A tryptophan on one of the target's β-strands was the most distinctive residue of the site, a broad aromatic side chain on a face that also carried acidic, basic and small aliphatic groups. The target was small ribosomal subunit protein bS6 from Chloroflexota, possibly a single domain of it, and the binder was a nanobody. Every structure and effect described here was predicted by computation, and none was measured.

The target sequence was: MLREYELVTIWNPDLGDEGVANAVERLKTSIQARGGEVTDTNVWGRRKLAYFIKKRAEGHYVVMQLKLDAARAAELESQLNINEDVLRHLLVRTDE

The starting nanobody was: EVQLVESGGGLVQAGGSLRLSCVASGISISGSPMAWYRQPPGNERDWVATIVDDAAGYADSVKGRFTVSRDNAKNTLYLQMNSLEPEDTATYYCWDLTRRIWGQGTLVTVSS

In silico complex, binder last:
Amino acid sequence: MLREYELVTIWNPDLGDEGVANAVERLKTSIQARGGEVTDTNVWGRRKLAYFIKKRAEGHYVVMQLKLDAARAAELESQLNINEDVLRHLLVRTDE
Amino acid sequence: EVQLVESGGGLVQAGGSLRLSCVASGISISGSPMAWYRQPPGNERDWVATIVDDAAGYADSVKGRFTVSRDNAKNTLYLQMNSLEPEDTATYYCWDLTRRIWGQGTLVTVSS
């Protein structure tokens, strides 16, 4: 059963604009492969962080809205946790 | 007690403006990603805008018309809505992404 999520990701600034775009496309493909749907993607670009994350003062912010099964969302969260280019992520269910 | 309380909704004619407020109590919104969602009558809840630190992003349908901001000293999230259209009619909810808390909503009705 698909649930609704908001996903905030902050990416390694060294990727640059094209690197982030490529990483976002791979992430969308990964969500789709899990039977999910990305309903909105918002790439904010490079921003100063409120505090250092993994020794970085900046990051590339991307926010997505998506639909995904809860078990698949846990797999996605695990995938993001081990990705060295993801400085921070927050995957939050938004339907109740 | 932790809660988010929206206000500022009402009836407005198309082309008009409204400013919504979301006051947090029992928690600080500083440092937390915050969002606005809306639920049109009889429809699913839709994403409107998200603010993370000082950066914000918007759904295509509101981009250029709506602005999300916050005042950490007042512990308040805002949504400035300009050039309102009948399609903007909905109950608007604020959302704290970190704490996973919804507000109770404020109704905005845009008449033609």

Residues are numbered sequentially along each chain, without an antibody numbering scheme. In the starting model, the binder's CDR2 lay against the target's Trp44 and Tyr61, while CDR3 reached Glu6, Val92 and Thr94. The framework contributed too: its Tyr37 hydrogen-bonded to the target's Glu6, and its Trp47 rested on Asp40, Asn42 and Gln65. Each trial mutated the best design so far, called the incumbent, and was judged against it.

The first trial made Gly57Val in CDR2, and binding was predicted to be poorer. The glycine had only grazed the target's Asn42 and Trp44, yet with valine the binder could not be placed reliably. Glycine needs little room and adopts backbone angles that a β-branched residue resists, and either property may have mattered. The starting design remained the incumbent.

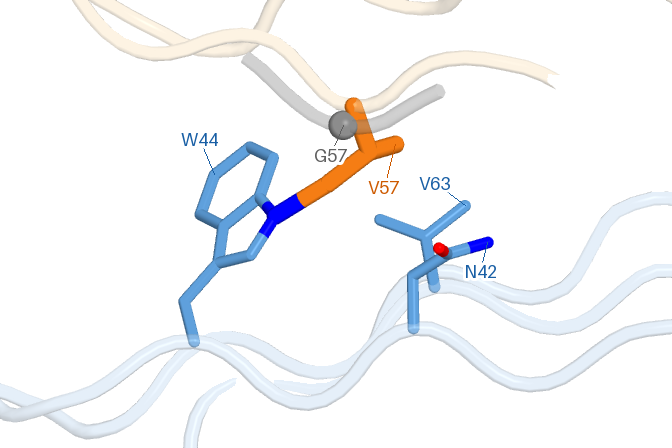
Gly57Val beside the target's Asn42, Trp44 and Val63, with the old side chain in gray, the new one in orange and target residues in blue. The close-ups each come from a single predicted structure, whose polar contacts are dashed; only those that persist from model to model count as bonds in the text.

Carrying Gly57His together with Leu97His in CDR3, the binder was impaired in predicted binding. Leu97 had rested against the target's Glu6, but the double mutant gave no dependable model from which to read new contacts. One mutation added bulk and the other put a polar ring in place of a hydrocarbon. Their effects could not be separated, and neither was kept.

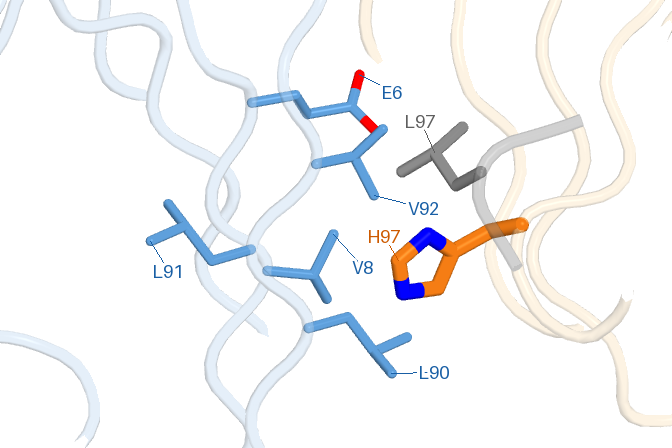
Leu97His, shown with the target's Glu6, Val8, Leu90, Leu91 and Val92.

The binder bearing Pro33Thr in CDR1 was expected to stick to the target better than the incumbent. Proline had scarcely reached the target's Leu90, whereas threonine sat against it. Elsewhere, the binder's Asp53 gained a salt bridge to Arg88, Ala55 met Tyr61 and Trp95 met Arg93, although Tyr37 lost touch with Thr94. Threonine's methyl group suits a leucine neighbour, and the scattered changes suggested a small resettling of the whole binder. Thr33 was carried forward.

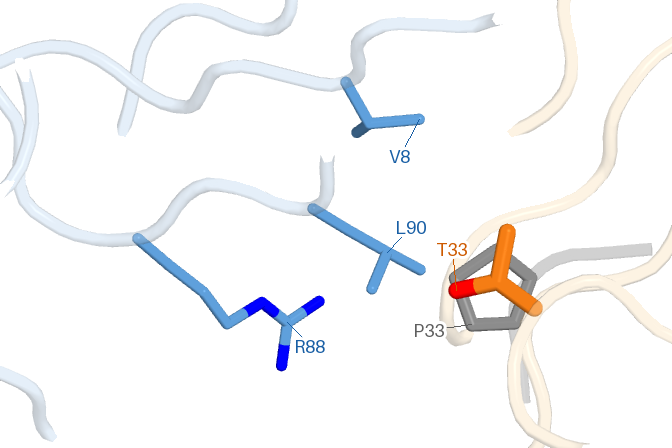
Pro33Thr, shown with the target's Val8, Arg88 and Leu90.

Ala59His, in CDR2, was likely an improvement. Alanine had made no lasting contact, but histidine reached the target's Asp40 and formed a hydrogen bond, while the binder's Trp95 also came to rest on Glu6. An imidazole can donate a hydrogen bond to a carboxylate, so the gain plausibly came from putting an idle position to use. This design became the incumbent.

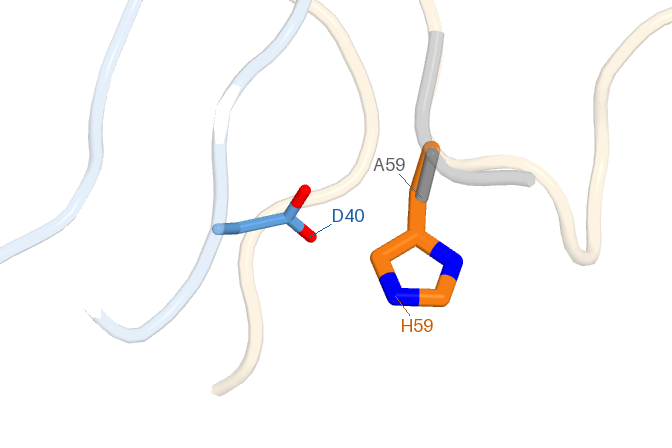
Ala59His, shown with the target's Asp40.

With Trp95Glu in CDR3, the target was predicted to be engaged far worse than by the incumbent. The tryptophan had lain across the target's Glu6, Val92, Arg93 and Thr94, and the variant had no convincing bound arrangement. The mutation both removed a large surface and brought a negative charge near Glu6, and this trial alone could not distinguish the two. It was discarded.

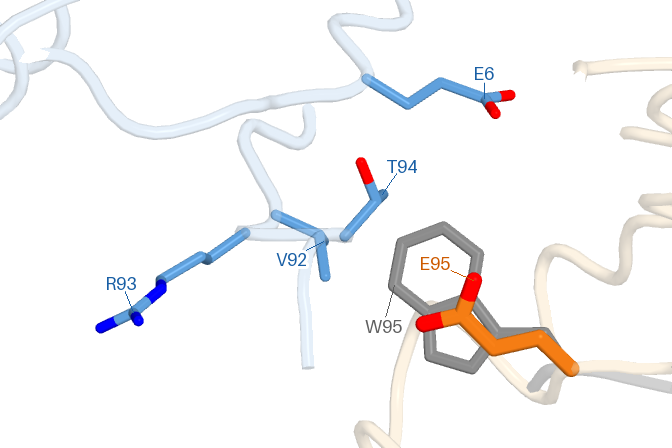
Trp95Glu, shown with the target's Glu6, Val92, Arg93 and Thr94.

When Ile51Val was made in CDR2, predicted binding was comparable to the incumbent's. Both side chains only brushed the target's Trp44. Shortening one β-branched residue to another apparently cost little at a position so marginal to the interface, and Ile51 stayed.

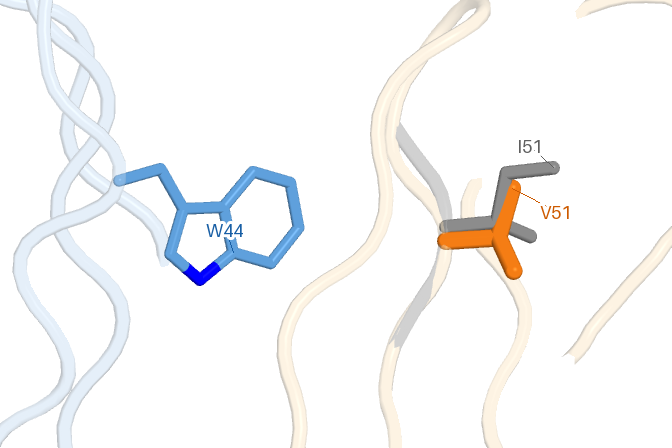
Ile51Val, shown with the target's Trp44.

Carrying Asp53Val in CDR2, the binder was severely impaired in predicted binding. The aspartate had touched the target's Ala50, hydrogen-bonded to Tyr61 and formed the salt bridge with Arg88. Valine can make neither polar interaction, which probably explained why the complex could no longer be modelled with confidence. Asp53 was retained.

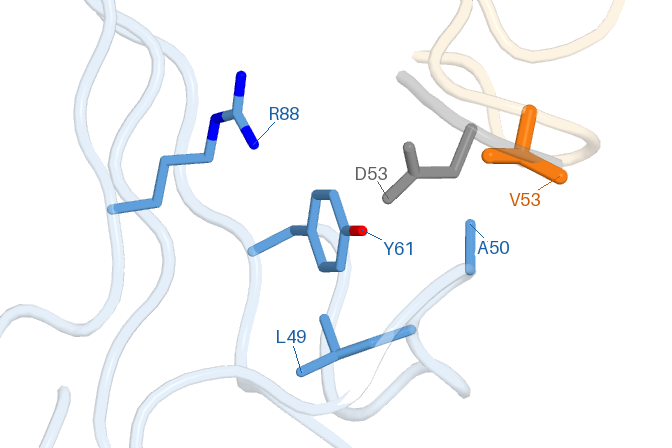
Asp53Val, shown with the target's Leu49, Ala50, Tyr61 and Arg88.

The binder bearing Leu97Phe was expected to stick far worse than the incumbent. Leucine's contact with the target's Glu6 gave way to an uncertain placement of the whole binder. Because phenylalanine is also hydrophobic, shape seemed the likelier cause: a rigid ring may not have fitted where a branched chain did. The earlier variant containing His97 was consistent with this reading, and the leucine was kept.

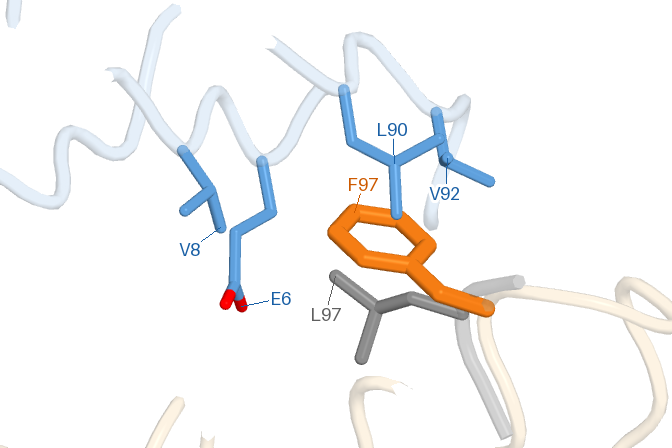
Leu97Phe, with the variant laid onto the earlier design's pose beside the target's Glu6, Val8, Leu90 and Val92.

Val52Thr, in CDR2, was likely a major setback. Valine had nestled against the target's Val8, Trp44 and Tyr61, whereas the threonine variant found no trustworthy position. The two residues have almost the same shape, so the probable penalty was a hydroxyl placed in a largely nonpolar patch without a good partner. The incumbent stood.

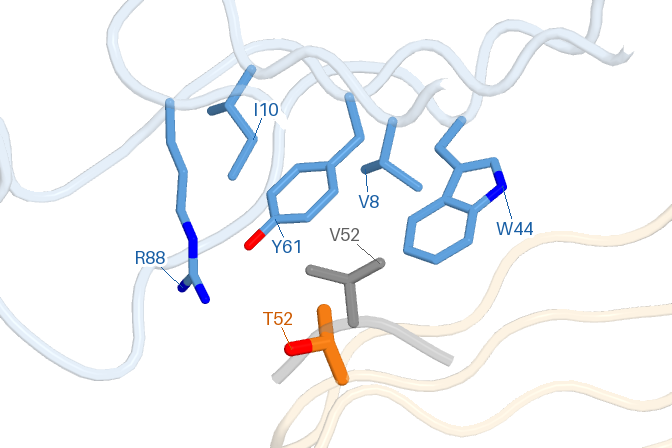
Val52Thr, shown with the target's Val8, Ile10, Trp44, Tyr61 and Arg88.

With Tyr58Thr in CDR2, the target was predicted to be engaged better than by the incumbent. Both residues hydrogen-bonded to the target's Asn42 through their backbone, so the contacts did not explain the gain. Threonine favors extended backbone conformations and might have steadied this stretch, but that was conjecture. Thr58 was adopted.

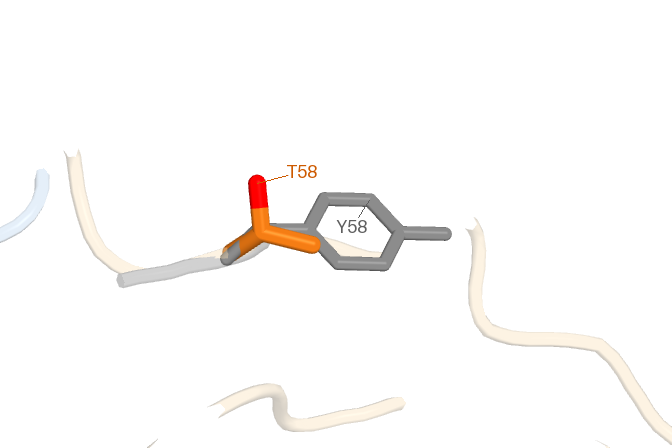
Tyr58Thr, with no target residue near enough to be drawn.

When Gly57Gln was combined with the reversion Thr58Tyr, binding was predicted to be much poorer. No reliable complex emerged, so neither the light contact at position 57 nor the backbone bond from position 58 to the target's Asn42 could be confirmed. The reversion undid a gain, but earlier designs had docked with Tyr58. Suspicion therefore fell on replacing the glycine, although this trial did not isolate that change. Both mutations were dropped.

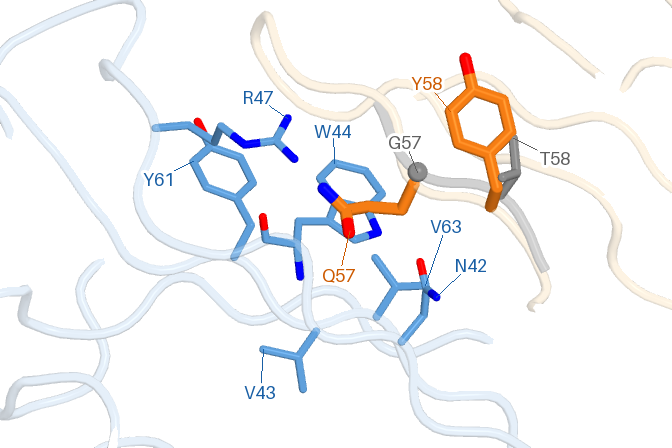
Gly57Gln and Thr58Tyr, with the variant laid onto the earlier design's pose beside the target's Asn42, Trp44, Arg47, Tyr61 and Val63.

Carrying Ala55His in CDR2, the binder was improved in predicted binding. Histidine preserved alanine's contacts with the target's Trp44, Arg47 and Tyr61 and added a hydrogen bond to the backbone of Lys48. A flat ring with polar nitrogens seemed well matched to a spot offering both aromatic neighbours and an accessible main chain. His55 joined the incumbent.

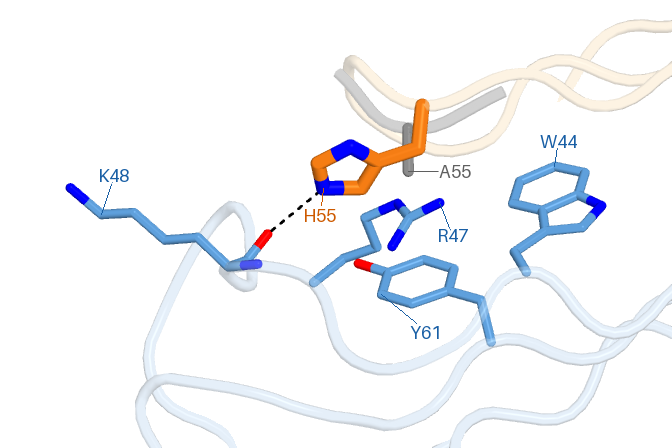
Ala55His, shown with the target's Trp44, Arg47, Lys48 and Tyr61.

The binder bearing His59Tyr was expected to stick worse than the incumbent. Tyrosine lay against the target's Asp40 without forming histidine's hydrogen bond, and the neighbouring Thr58 lost its backbone bond to Asn42. The binder's Tyr37 regained Thr94 and its Arg100 bonded to the backbone of Leu91, but these gains apparently did not compensate. Reaching Asp40 seemed to matter less than bonding to it, and His59 remained.

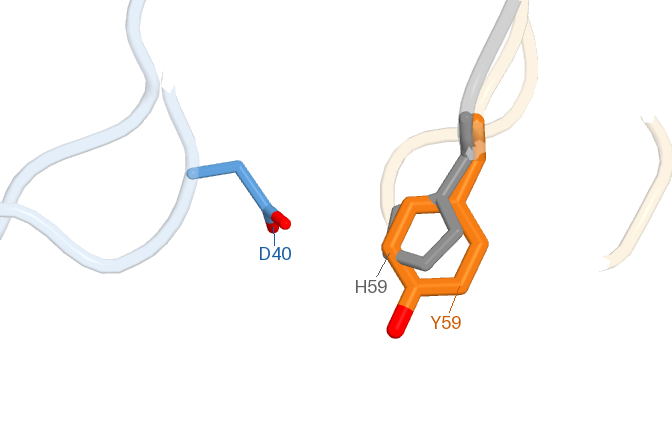
His59Tyr, shown with the target's Asp40.

Ala56Phe in CDR2 and Trp95Ser in CDR3 were, together, likely an improvement. Phenylalanine, like alanine, only skimmed the target's Trp44, and serine kept none of the tryptophan's contacts. However, the binder's Tyr37 gained a hydrogen bond to Gln65 and contact with Thr94, and its Trp47 settled on Asp40, while Thr50 drew away from Trp44. Removing a bulky residue may have let the framework sit closer, though neither mutation could be credited alone. The large ring at position 95 was dispensable in this setting, which made charge the more plausible objection to Glu95. Both mutations were carried forward.

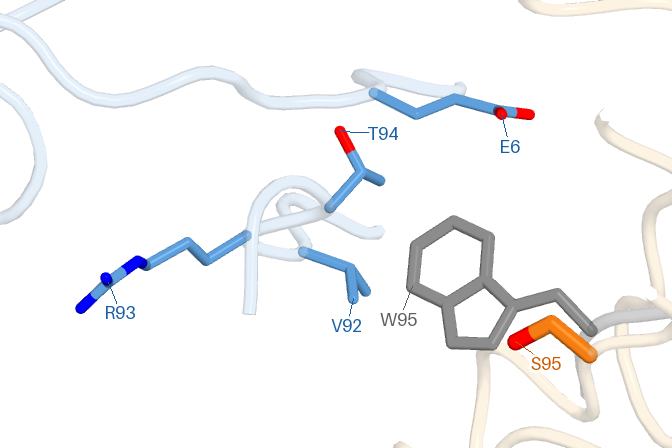
Trp95Ser, shown with the target's Glu6, Val92, Arg93 and Thr94.

With Val52Phe in place, the target was predicted to be engaged far worse than by the incumbent. The ring kept valine's partners and also reached the target's Ile10 and Arg88, and the binder's Thr50 returned to Trp44. Farther away, Tyr37 lost its bond to Gln65, and Arg100 lost both its bond to the Leu91 backbone and its contact with Val92. An oversized side chain had probably levered the binder out of position, so richer local contact came at the expense of the overall fit. The mutation was rejected.

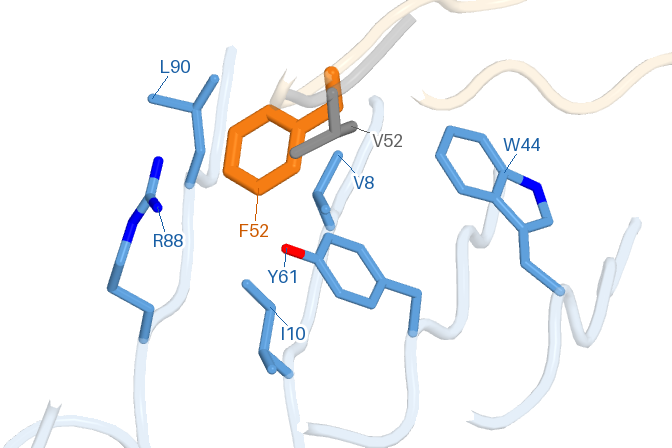
Val52Phe, shown with the target's Val8, Ile10, Trp44, Tyr61, Arg88 and Leu90.

When Val52Ala was made instead, predicted binding was about the same as the incumbent's. Alanine gave up the target's Val8 but still touched Trp44 and Tyr61, and the binder's Thr50 regained Trp44, perhaps offsetting the loss. Taken with the threonine and phenylalanine variants, this suggested that the position tolerated shrinkage much better than polarity or bulk. Val52 was kept.

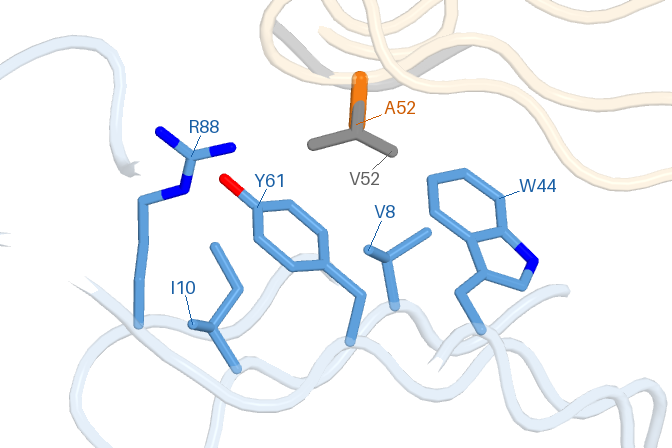
Val52Ala, shown with the target's Val8, Ile10, Trp44, Tyr61 and Arg88.

Carrying His55Ser, the binder was impaired in predicted binding. Serine still met the target's Trp44 and Arg47 but lost Tyr61 and the bond to the Lys48 backbone. The binder's Asp53 also ceased to press against Tyr61, although Thr50 recovered Trp44. A hydrogen-bonding group was apparently insufficient without histidine's reach and surface, so His55 stayed.

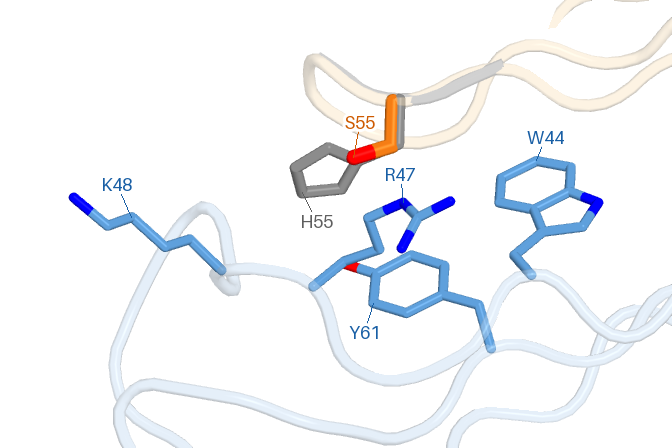
His55Ser, shown with the target's Trp44, Arg47, Lys48 and Tyr61.

The binder bearing Thr98Asn in CDR3 was expected to stick about as well as the incumbent. Each residue made only glancing contact with the target's Leu90, and exchanging small polar side chains at the edge of the interface seemed to matter little. The incumbent was unchanged.

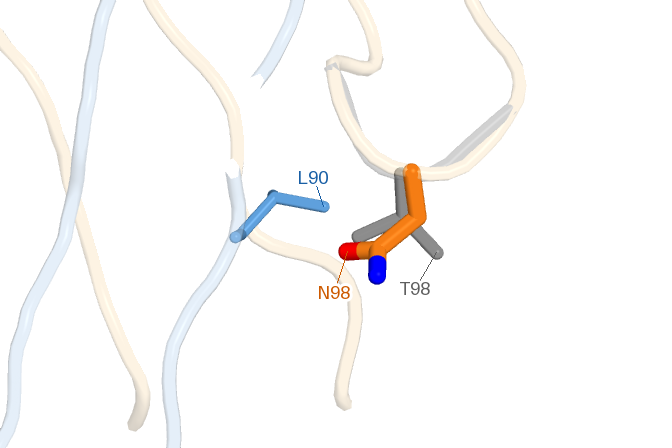
Thr98Asn, shown with the target's Leu90.

Ala35Val, in CDR1, was likely a major setback. Valine, like alanine, hardly touched the target's Glu6, but the nearby Tyr37 of the binder lost its hydrogen bonds to Glu6 and Gln65, and Arg100 lost its bond to the Leu91 backbone. The added methyl groups probably disturbed the seating of these neighbours, showing how a residue with little contact of its own can still be constrained. Ala35 was retained.

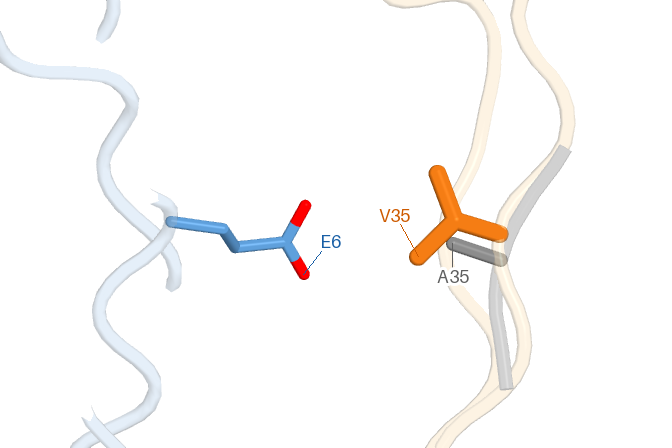
Ala35Val, shown with the target's Glu6.

The best design overall was therefore the one formed when Ala56Phe and Trp95Ser joined Pro33Thr, Ala55His, Tyr58Thr and Ala59His. Its interface was modelled with confidence, and it was predicted to bind far better than the starting nanobody.

Its sequence was: EVQLVESGGGLVQAGGSLRLSCVASGISISGSTMAWYRQPPGNERDWVATIVDDHFGTHDSVKGRFTVSRDNAKNTLYLQMNSLEPEDTATYYCSDLTRRIWGQGTLVTVSS

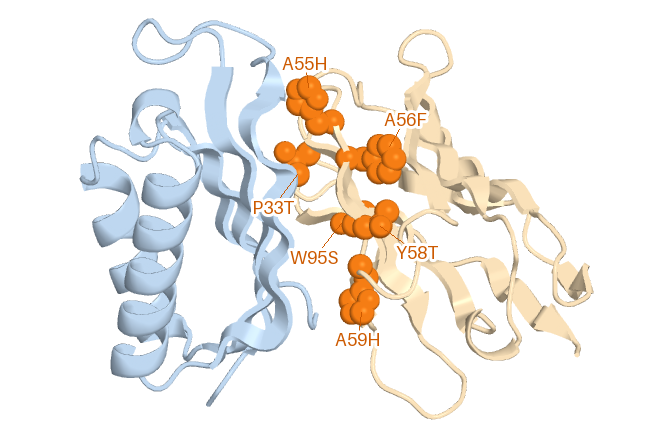
The whole final complex, with the target in pale blue, the binder in pale orange and the side chains that differ from the start as orange spheres.

The predictions favored a binder whose CDR2 fitted closely around the target's Trp44 and Tyr61. This called for a small nonpolar residue at binder position 52, aspartate at 53 to pair with Tyr61 and Arg88, and histidine at 55 to reach the Lys48 backbone. Histidine at 59 supplied a hydrogen bond to Asp40, and threonine was preferred both at 58, whose backbone met Asn42, and at 33, against Leu90. Across the rest of the face, the binder's Tyr37 and Thr50 bonded to Glu6, Tyr37 also bonded to Gln65, and Leu97 and Arg100 covered Val92. The framework's Trp47 and Trp102 added surface, though these were never varied. Serine at 95 was favored only as tested, alongside Phe56, while positions 51 and 98 accepted conservative changes.

The predictions argued against replacing Gly57, enlarging Ala35, putting a hydroxyl or a large ring at 52, removing the carboxylate at 53, placing an aromatic ring at 97, or bringing an acidic residue to 95, near the target's Glu6. In general, they favored added hydrogen bonds where there was room, provided that the existing bonds across the face stayed intact.